Nanobody mutations against a release factor 3 C-terminal domain

A tryptophan, set in a helix among charged side chains, was the most distinctive residue of the site on this target, a peptide chain release factor 3 C-terminal domain-containing protein. Nothing here was measured: structures and outcomes alike were computed.

Target sequence: MPSFSPELFAYLKSTDPSQYKNFKKGVSELQEEGAVQILQSLDESKRDPILAAVGQLQFEVVQYRLQEEYGVETRLEPLGFSLARWVVEGWDALEKAGRLFNTVVVKDRWDAPVLLFKNQWNLEQVAGDCPDLKLSAIAIPPSL

Starting nanobody: EVQLVESGGGLVQAGGSLRLSCVASGIPIYLLKLAWYRQPPGNERDWVATIRRDKIEYADSVKGRFTVSRDNAKNTLYLQMNSLEPEDTATYYCWDDRRKIWGQGTLVTVSS

Predicted starting complex, target first:
Amino acid sequence: MPSFSPELFAYLKSTDPSQYKNFKKGVSELQEEGAVQILQSLDESKRDPILAAVGQLQFEVVQYRLQEEYGVETRLEPLGFSLARWVVEGWDALEKAGRLFNTVVVKDRWDAPVLLFKNQWNLEQVAGDCPDLKLSAIAIPPSL
Amino acid sequence: EVQLVESGGGLVQAGGSLRLSCVASGIPIYLLKLAWYRQPPGNERDWVATIRRDKIEYADSVKGRFTVSRDNAKNTLYLQMNSLEPEDTATYYCWDDRRKIWGQGTLVTVSS
């Protein structure tokens, strides 16, 4: 599955709670195809998947396919982030680094830590503050 | 920079329940590897439970009776203690495993 460095983020919400099972199925299958990257909030009150995309068209394609292939109408709730970085050495390295200002920690499909940044300046500040924290612009699939 | 403050201790009768809290400051709690320890009067500190991200482990002596949870919005770790026995009497401590920091402790007394 090709990896990409996402620059747009939004919660994806089903508009009809009765369709939630089809919604989860559709999101999972589209993710398996590589049509979209999915991130998950660490906040238990925010269970909706986070779509991560390179551009608005990817969001539109996902919503269209969920409607046409799974019968699920959705809406997007945009997030105010423009960059994502995977923490190469995982949760231990992130826990060791401690507080990272102006970032949000989420996780990917493999339970790997991902940092969301508002902009390039925010990323550069964090990189300067934590020079030992190794970051990747793309997902890091687990070893086979 | 991490600080841990426990609360919720008190006197409770055997068979009762009590919930302890540990408020963390300085770092979001979901980034901490935290544990509960307890120190019975005149004894060593004994491990009770550990939580790191989604993984929770319990000492055999408390499995099924104690439950650990977090409230990320309040940056607080909880220890729900049910079916309390007199041997659960101890000062309970919150511990940050990575930074080797103890809280001040909260006393739990279980009477028969």
């Amino acid at each position: 599955m090709p990896s990409f460095s996402p620059e747009l983020f939004a919660y994806l919400k089903s508009t009809d709670p009765s369709q939630y099972k089809n919604f989860k199925k559709g999101v999972s299958e589209l993710q398996e195809e590589g049509a979209v990257q999915i991130l998950q909030s660490l906040d238990e009150s925010k269970r909706d998947p986070i779509l991560a995309a390179v551009g608005q068209l990817q969001f539109e394609v996902v919503q269209y396919r969920l409607q046409e292939e799974y019968g699920v109408e959705t809406r997007l709730e945009p997030l105010g982030f423009s960059l994502a970085r995977w923490v190469v050495e995982g949760w231990d390295a992130l826990e060791k680094a401690g507080r990272l200002f102006n970032t949000v920690v989420v996780k990917d499909r493999w339970d790997a830590p991902v940092l969301l940044f508002k902009n390039q300046w925010n990323l550069e500040q964090v990189a300067g503050d934590c020079p030992d924290l190794k970051l990747s612009a793309i997902a890091i699939p687990p070893s086979l | 920079e991490v600080q841990l403050v426990e609360s919720g201790g008190g006197l409770v009768q055997a068979g009762g329940s009590l919930r302890l809290s540990c408020v963390a400051s300085g770092i979001p709690i979901y980034l901490l590897k935290l544990a509960w320890y307890r120190q019975p009067p005149g004894n060593e500190r004994d491990w009770v439970a550990t939580i790191r991200r989604d993984k929770i482990e319990y000492a055999d002596s408390v499995k099924g009776r104690f439950t650990v949870s977090r409230d990320n919005a309040k940056n607080t770790l909880y220890l729900q203690m049910n079916s309390l026995e007199p041997e659960d009497t101890a000062t309970y401590y919150c511990w940050d495993d990575r930074r080797k920091i103890w809280g001040q402790g909260t006393l739990v007394t279980v009477s028969s």

Numbering ran sequentially along each chain, not by an antibody scheme. Every mutation was made in the binder, on the best design so far, called the baseline. The starting nanobody could not be placed reliably on the target.

Round 1. L31->N/R98->Y changed CDR1 and CDR3, the first and third binding loops, at residues with no known partners. The pair scored below the baseline. It gave up a hydrophobic side chain and a positive charge, but without a dependable pose neither could be blamed.

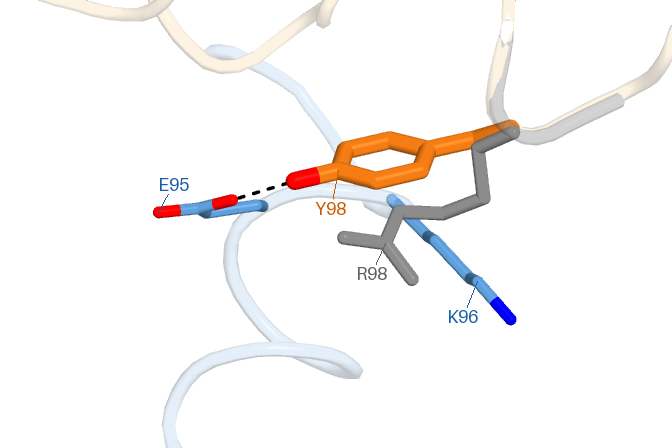
R98->Y near target E95 and K96, with the old binder overlaid on the new pose (old side chain gray, new one orange, target residues blue). In every panel, a dashed line is a polar contact in that particular model; the description keeps to bonds found in a majority of the models.

Round 2. R53->Y/R99->N replaced arginines in CDR2 and CDR3, both of uncertain role, with neutral residues. The calculation disfavored the change. The binder's placement stayed unresolved, leaving the loss unexplained.

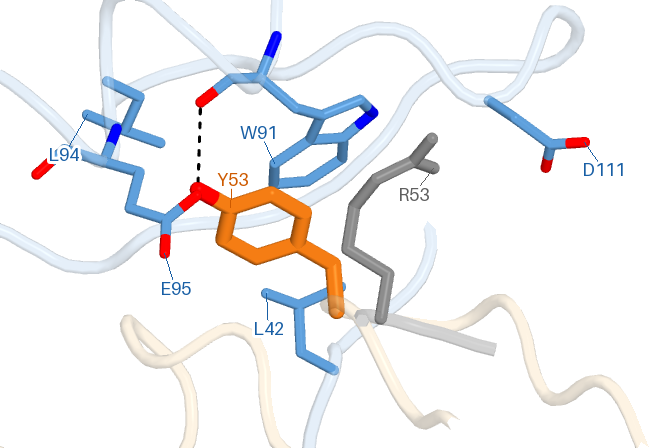
R53->Y with target L42, W91, L94, E95 and D111.

Round 3. R52->K/R53->L altered adjacent CDR2 arginines whose contacts were unknown, keeping one charge and removing the other. The predicted effect was negative, and no trustworthy interface emerged to show why.

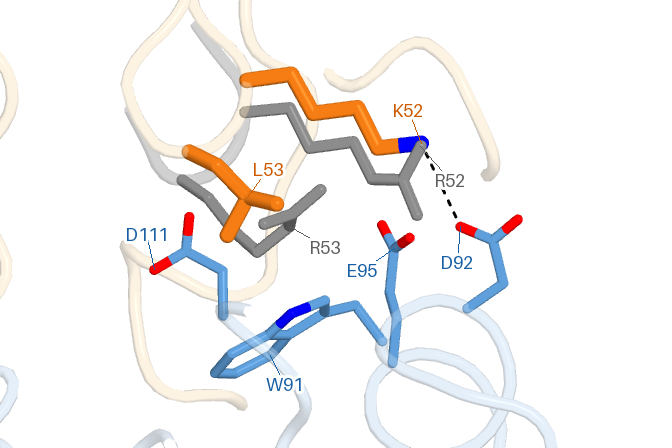
R52->K/R53->L with target W91, D92, E95 and D111.

Round 4. L31->R/R52->I in effect moved a positive charge from CDR2 to CDR1, between positions with no assigned contacts. The result was a predicted loss. The variant's pose was too uncertain to interpret.

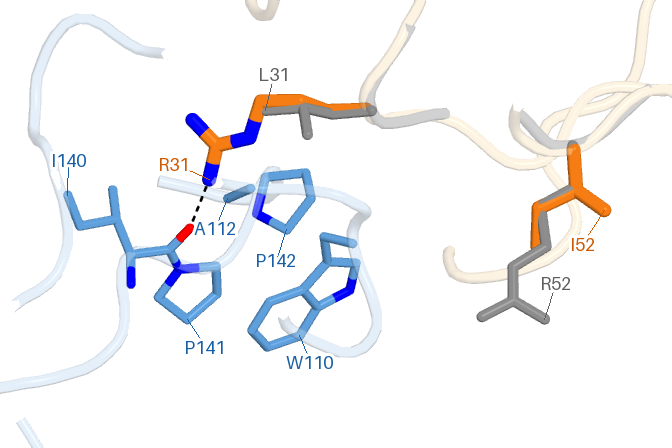
L31->R/R52->I near target W110, A112 and I140, with the old binder overlaid on the new pose.

Round 5. L31->F exchanged the CDR1 leucine, still without a defined partner, for a larger aromatic residue. This variant was predicted to bind more weakly. Where the ring would sit remained unclear.

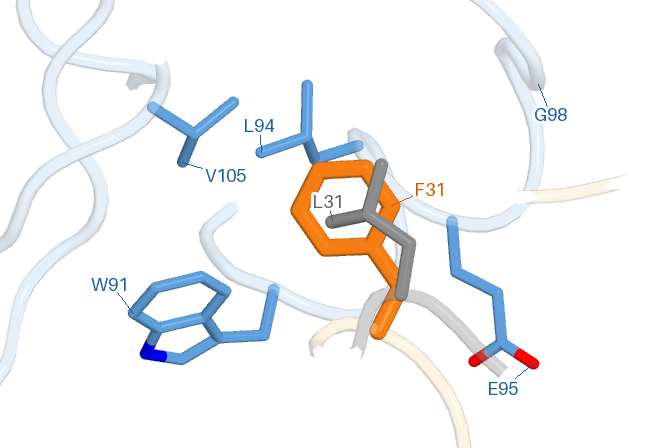
L31->F with target W91, L94, E95 and V105.

Round 6. R53->V put a short, branched side chain in place of a CDR2 arginine with no established contacts. It scored below the baseline, again with no reliable pose. The arginine's charge or reach may have been useful, which would also fit rounds 2 and 3.

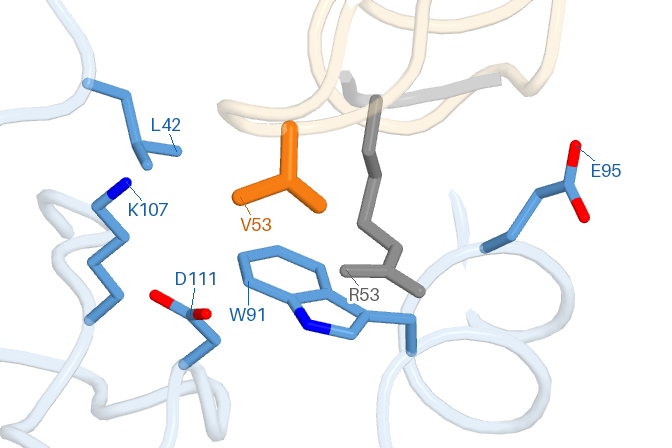
R53->V with target L42, W91, E95, K107 and D111.

Round 7. Y30->I/R99->K removed a CDR1 aromatic ring and swapped one basic CDR3 residue for another; what the originals touched was unknown. The combination was disfavored by the calculation, which offered no credible contacts to account for it.

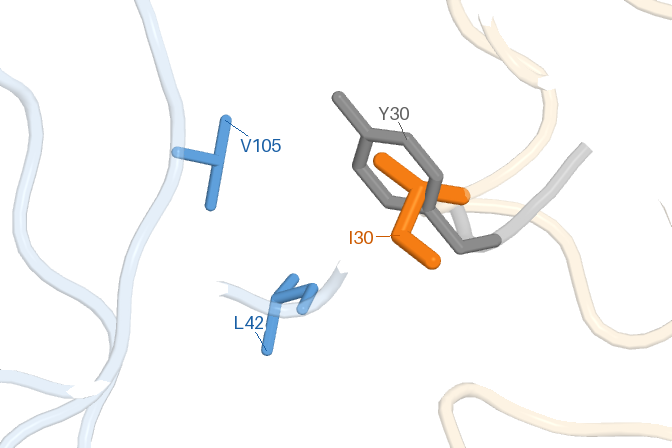
Y30->I with target L42 and V105.

Round 8. D54->E lengthened an acidic CDR2 side chain of undetermined contacts by one carbon. The prediction was essentially unchanged. The pose remained doubtful, and the starting sequence stayed the baseline.

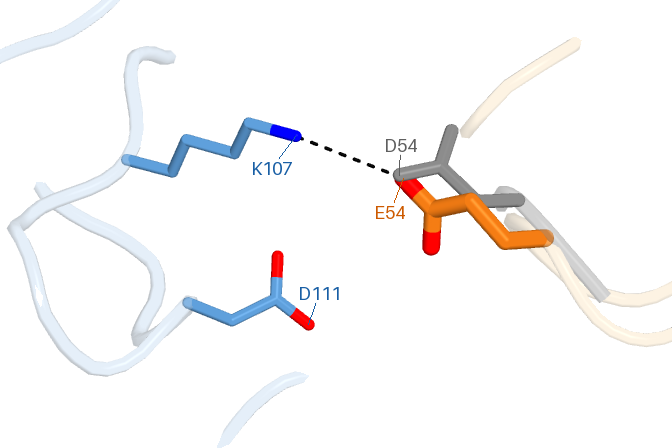
D54->E with target K107 and D111.

Round 9. I29->V/L32->S shrank two hydrophobic CDR1 residues, neither with an identified partner. This brought a predicted gain and became the baseline. The binder now had a well-defined pose, although its V29 made no lasting target contact and its S32 only grazed target E95. Such sparse contacts did not explain the gain; possibly the reduced bulk let the loop settle against the helix.

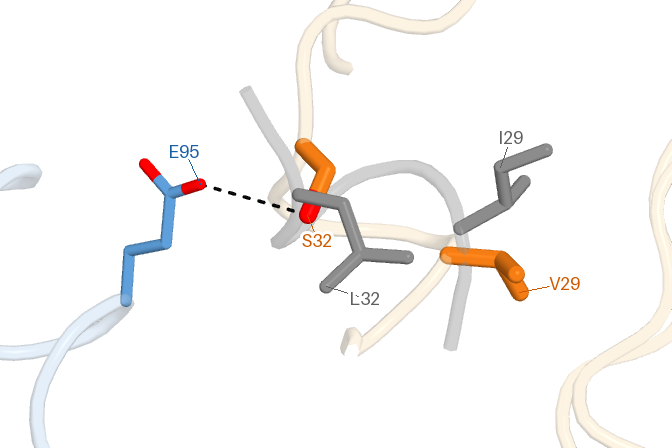
I29->V/L32->S with target E95.

Round 10. I51->T/R98->S changed CDR2 and CDR3. Binder I51 had only brushed target E44, whereas binder R98 had formed salt bridges with target D92 and E95 and rested against E95, despite the like charge of target K96 nearby. The variant scored far below the baseline. Its pose was no longer reliable, plausibly because serine could not pair with the two acids, though the threonine may also have contributed.

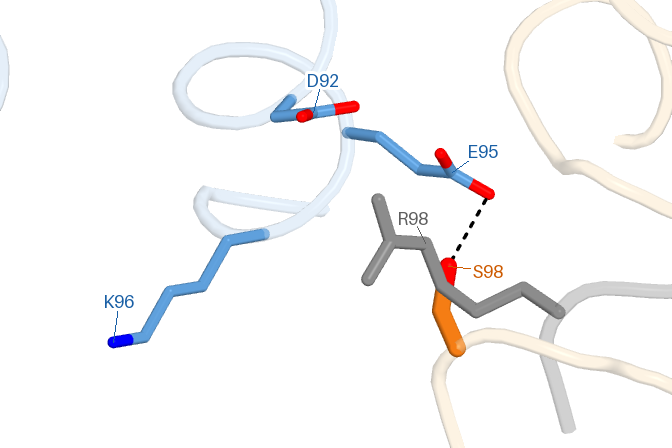
R98->S with target D92, E95 and K96.

Round 11. I51->R/R53->D added one charge to CDR2 and reversed another. Binder I51 had lightly touched target E44, while binder R53 had lain against target W91 and formed a salt bridge with target D111. The predicted loss was large, and the binder could no longer be placed with confidence. An aspartate would probably repel D111 and cover little of the tryptophan. However, both large losses included a mutation of binder I51, so that residue may have mattered too, perhaps by supporting the loop.

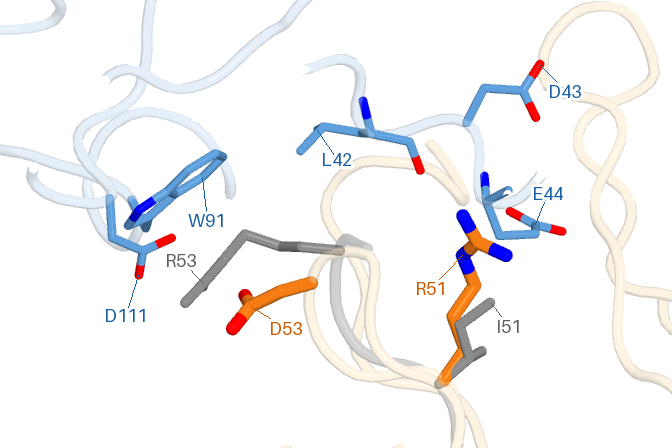
I51->R/R53->D near target E44, W91 and D111, with the variant overlaid on the earlier pose.

Round 12. R98->Q alone replaced the CDR3 arginine that bridged target D92 and E95. The predicted effect was negative, and the pose became uncertain. Glutamine can donate hydrogen bonds but carries no charge, which suggested that this acidic stretch of helix called for a positive partner, consistent with rounds 1 and 10.

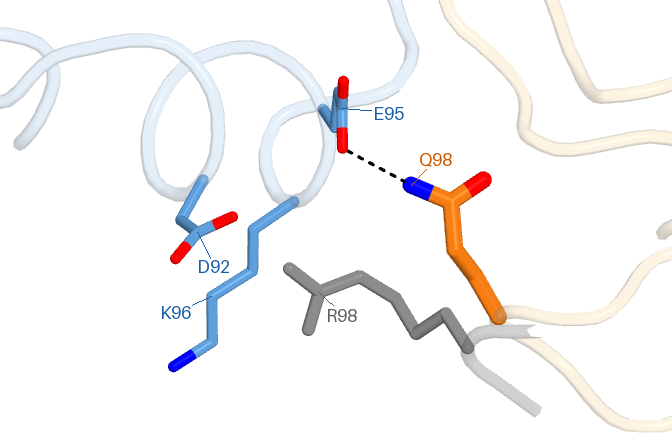
R98->Q with target D92, E95 and K96.

Round 13. P28->D/L31->F changed two CDR1 residues. The proline had rested on target G98 and R99, and the leucine on target W91, L94 and V105. The calculation favored the pair, and both were carried forward. In a shifted pose, binder F31 lay against target W91, L94 and E95, while binder D28 hardly reached target R99. Binder G26 gained a backbone-to-backbone hydrogen bond with that arginine, binder K33 a backbone hydrogen bond to target E95, and binder Y30 a contact with target W91. Binder Y30, D54 and I56 lost their packing against target D43, L42 and E44, respectively. Since L31->F alone had been disfavored in round 5, any benefit from the ring probably depended on the other CDR1 mutations.

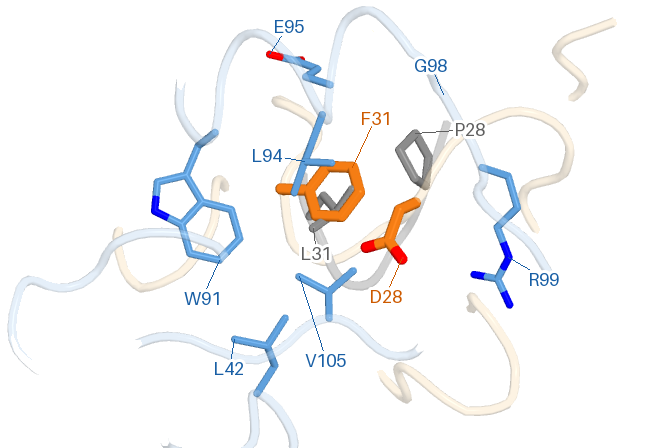
P28->D/L31->F with target W91, L94, E95, G98, R99 and V105.

Round 14. Y30->M replaced the CDR1 tyrosine that had leaned on target L42 and W91. The variant was predicted to bind more tightly and became the baseline. The methionine sat against target L42 and D43. Binder R53 gained a salt bridge with target E95, binder D28 packed against target R99, and binder R70 took over from N72 in hydrogen bonding to the backbone of target L42. Target E95 lost its hydrogen bond from binder K33, but also its proximity to the like-charged binder D96. A flexible, unbranched hydrophobic chain may have fitted this target loop better than a rigid ring.

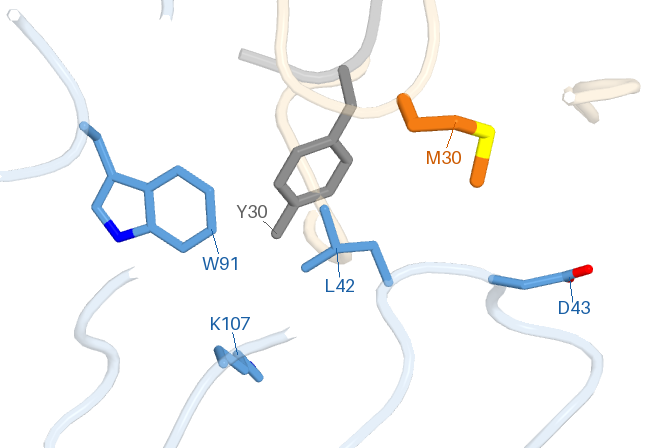
Y30->M with target L42, D43, W91 and K107.

Round 15. R52->K/D54->E made two charge-preserving swaps in CDR2, where the arginine had paired with target E95 and the aspartate with target K107. The variant scored above the baseline and replaced it. Both salt bridges persisted, although binder E54 came close to the like-charged target D111. Target E95 regained its hydrogen bond from binder K33 and its closeness to binder D96, but lost its bridge to binder R53. Binder D28 and M30 stopped packing against target R99 and D43, respectively. These mixed changes did not clearly explain the gain. D54->E alone had been neutral, and R52->K had been disfavored alongside R53->L, so the benefit may have required the pairing or the remodelled CDR1.

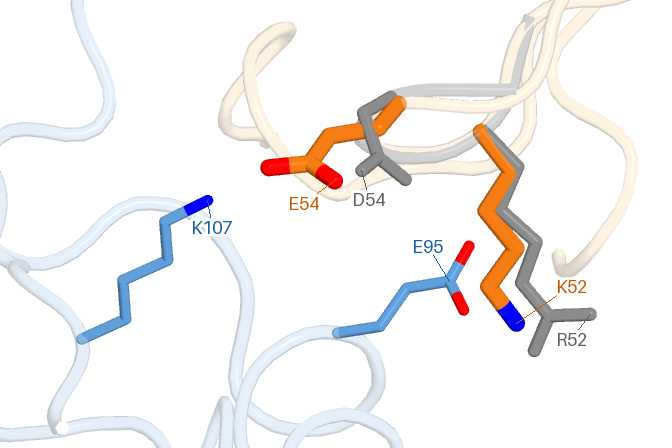
R52->K/D54->E near target E95 and K107, with the old binder overlaid on the new pose.

The best design was that of round 15, carrying P28->D/I29->V/Y30->M/L31->F/L32->S/R52->K/D54->E. It scored far above the start, and its interface was predicted with confidence.

Final nanobody: EVQLVESGGGLVQAGGSLRLSCVASGIDVMFSKLAWYRQPPGNERDWVATIKREKIEYADSVKGRFTVSRDNAKNTLYLQMNSLEPEDTATYYCWDDRRKIWGQGTLVTVSS

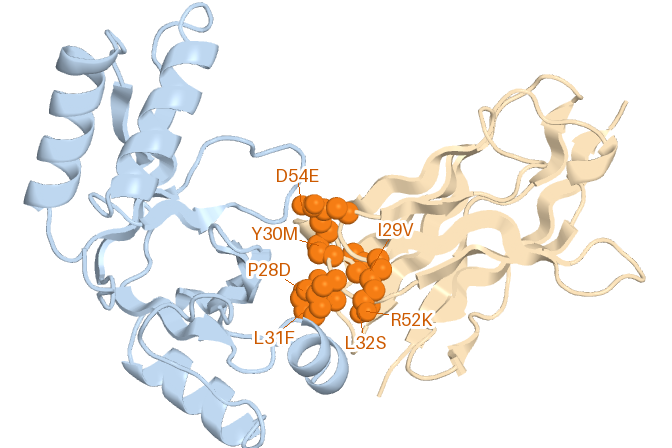
The whole final complex, with the target pale blue, the binder pale orange and the side chains that differ from the start as orange spheres.

The predictions favored a binder that combined hydrophobic packing with complementary charges around target W91 and E95. In CDR1, this meant an aromatic F31 against target W91, L94, E95 and V105, a flexible M30 against target L42, and small residues at 29 and 32. Among the binder's charged residues, R98 paired with target D92 and E95, K52 with target E95, and E54 with target K107, while the long R53 both covered target W91 and reached target D111. Hydrogen bonds completed the modelled interface: binder G26 and framework N75 to target R99, the backbone of binder K33 to target E95, and binder R99 to the backbone of target E95 and K96.

The predictions argued against removing the positive charge at binder 53 or 98, and against adding the ring at 31 to an otherwise unchanged CDR1. Polar or charged replacements at binder 31 and 51 also looked best avoided, although they were tried only alongside other mutations.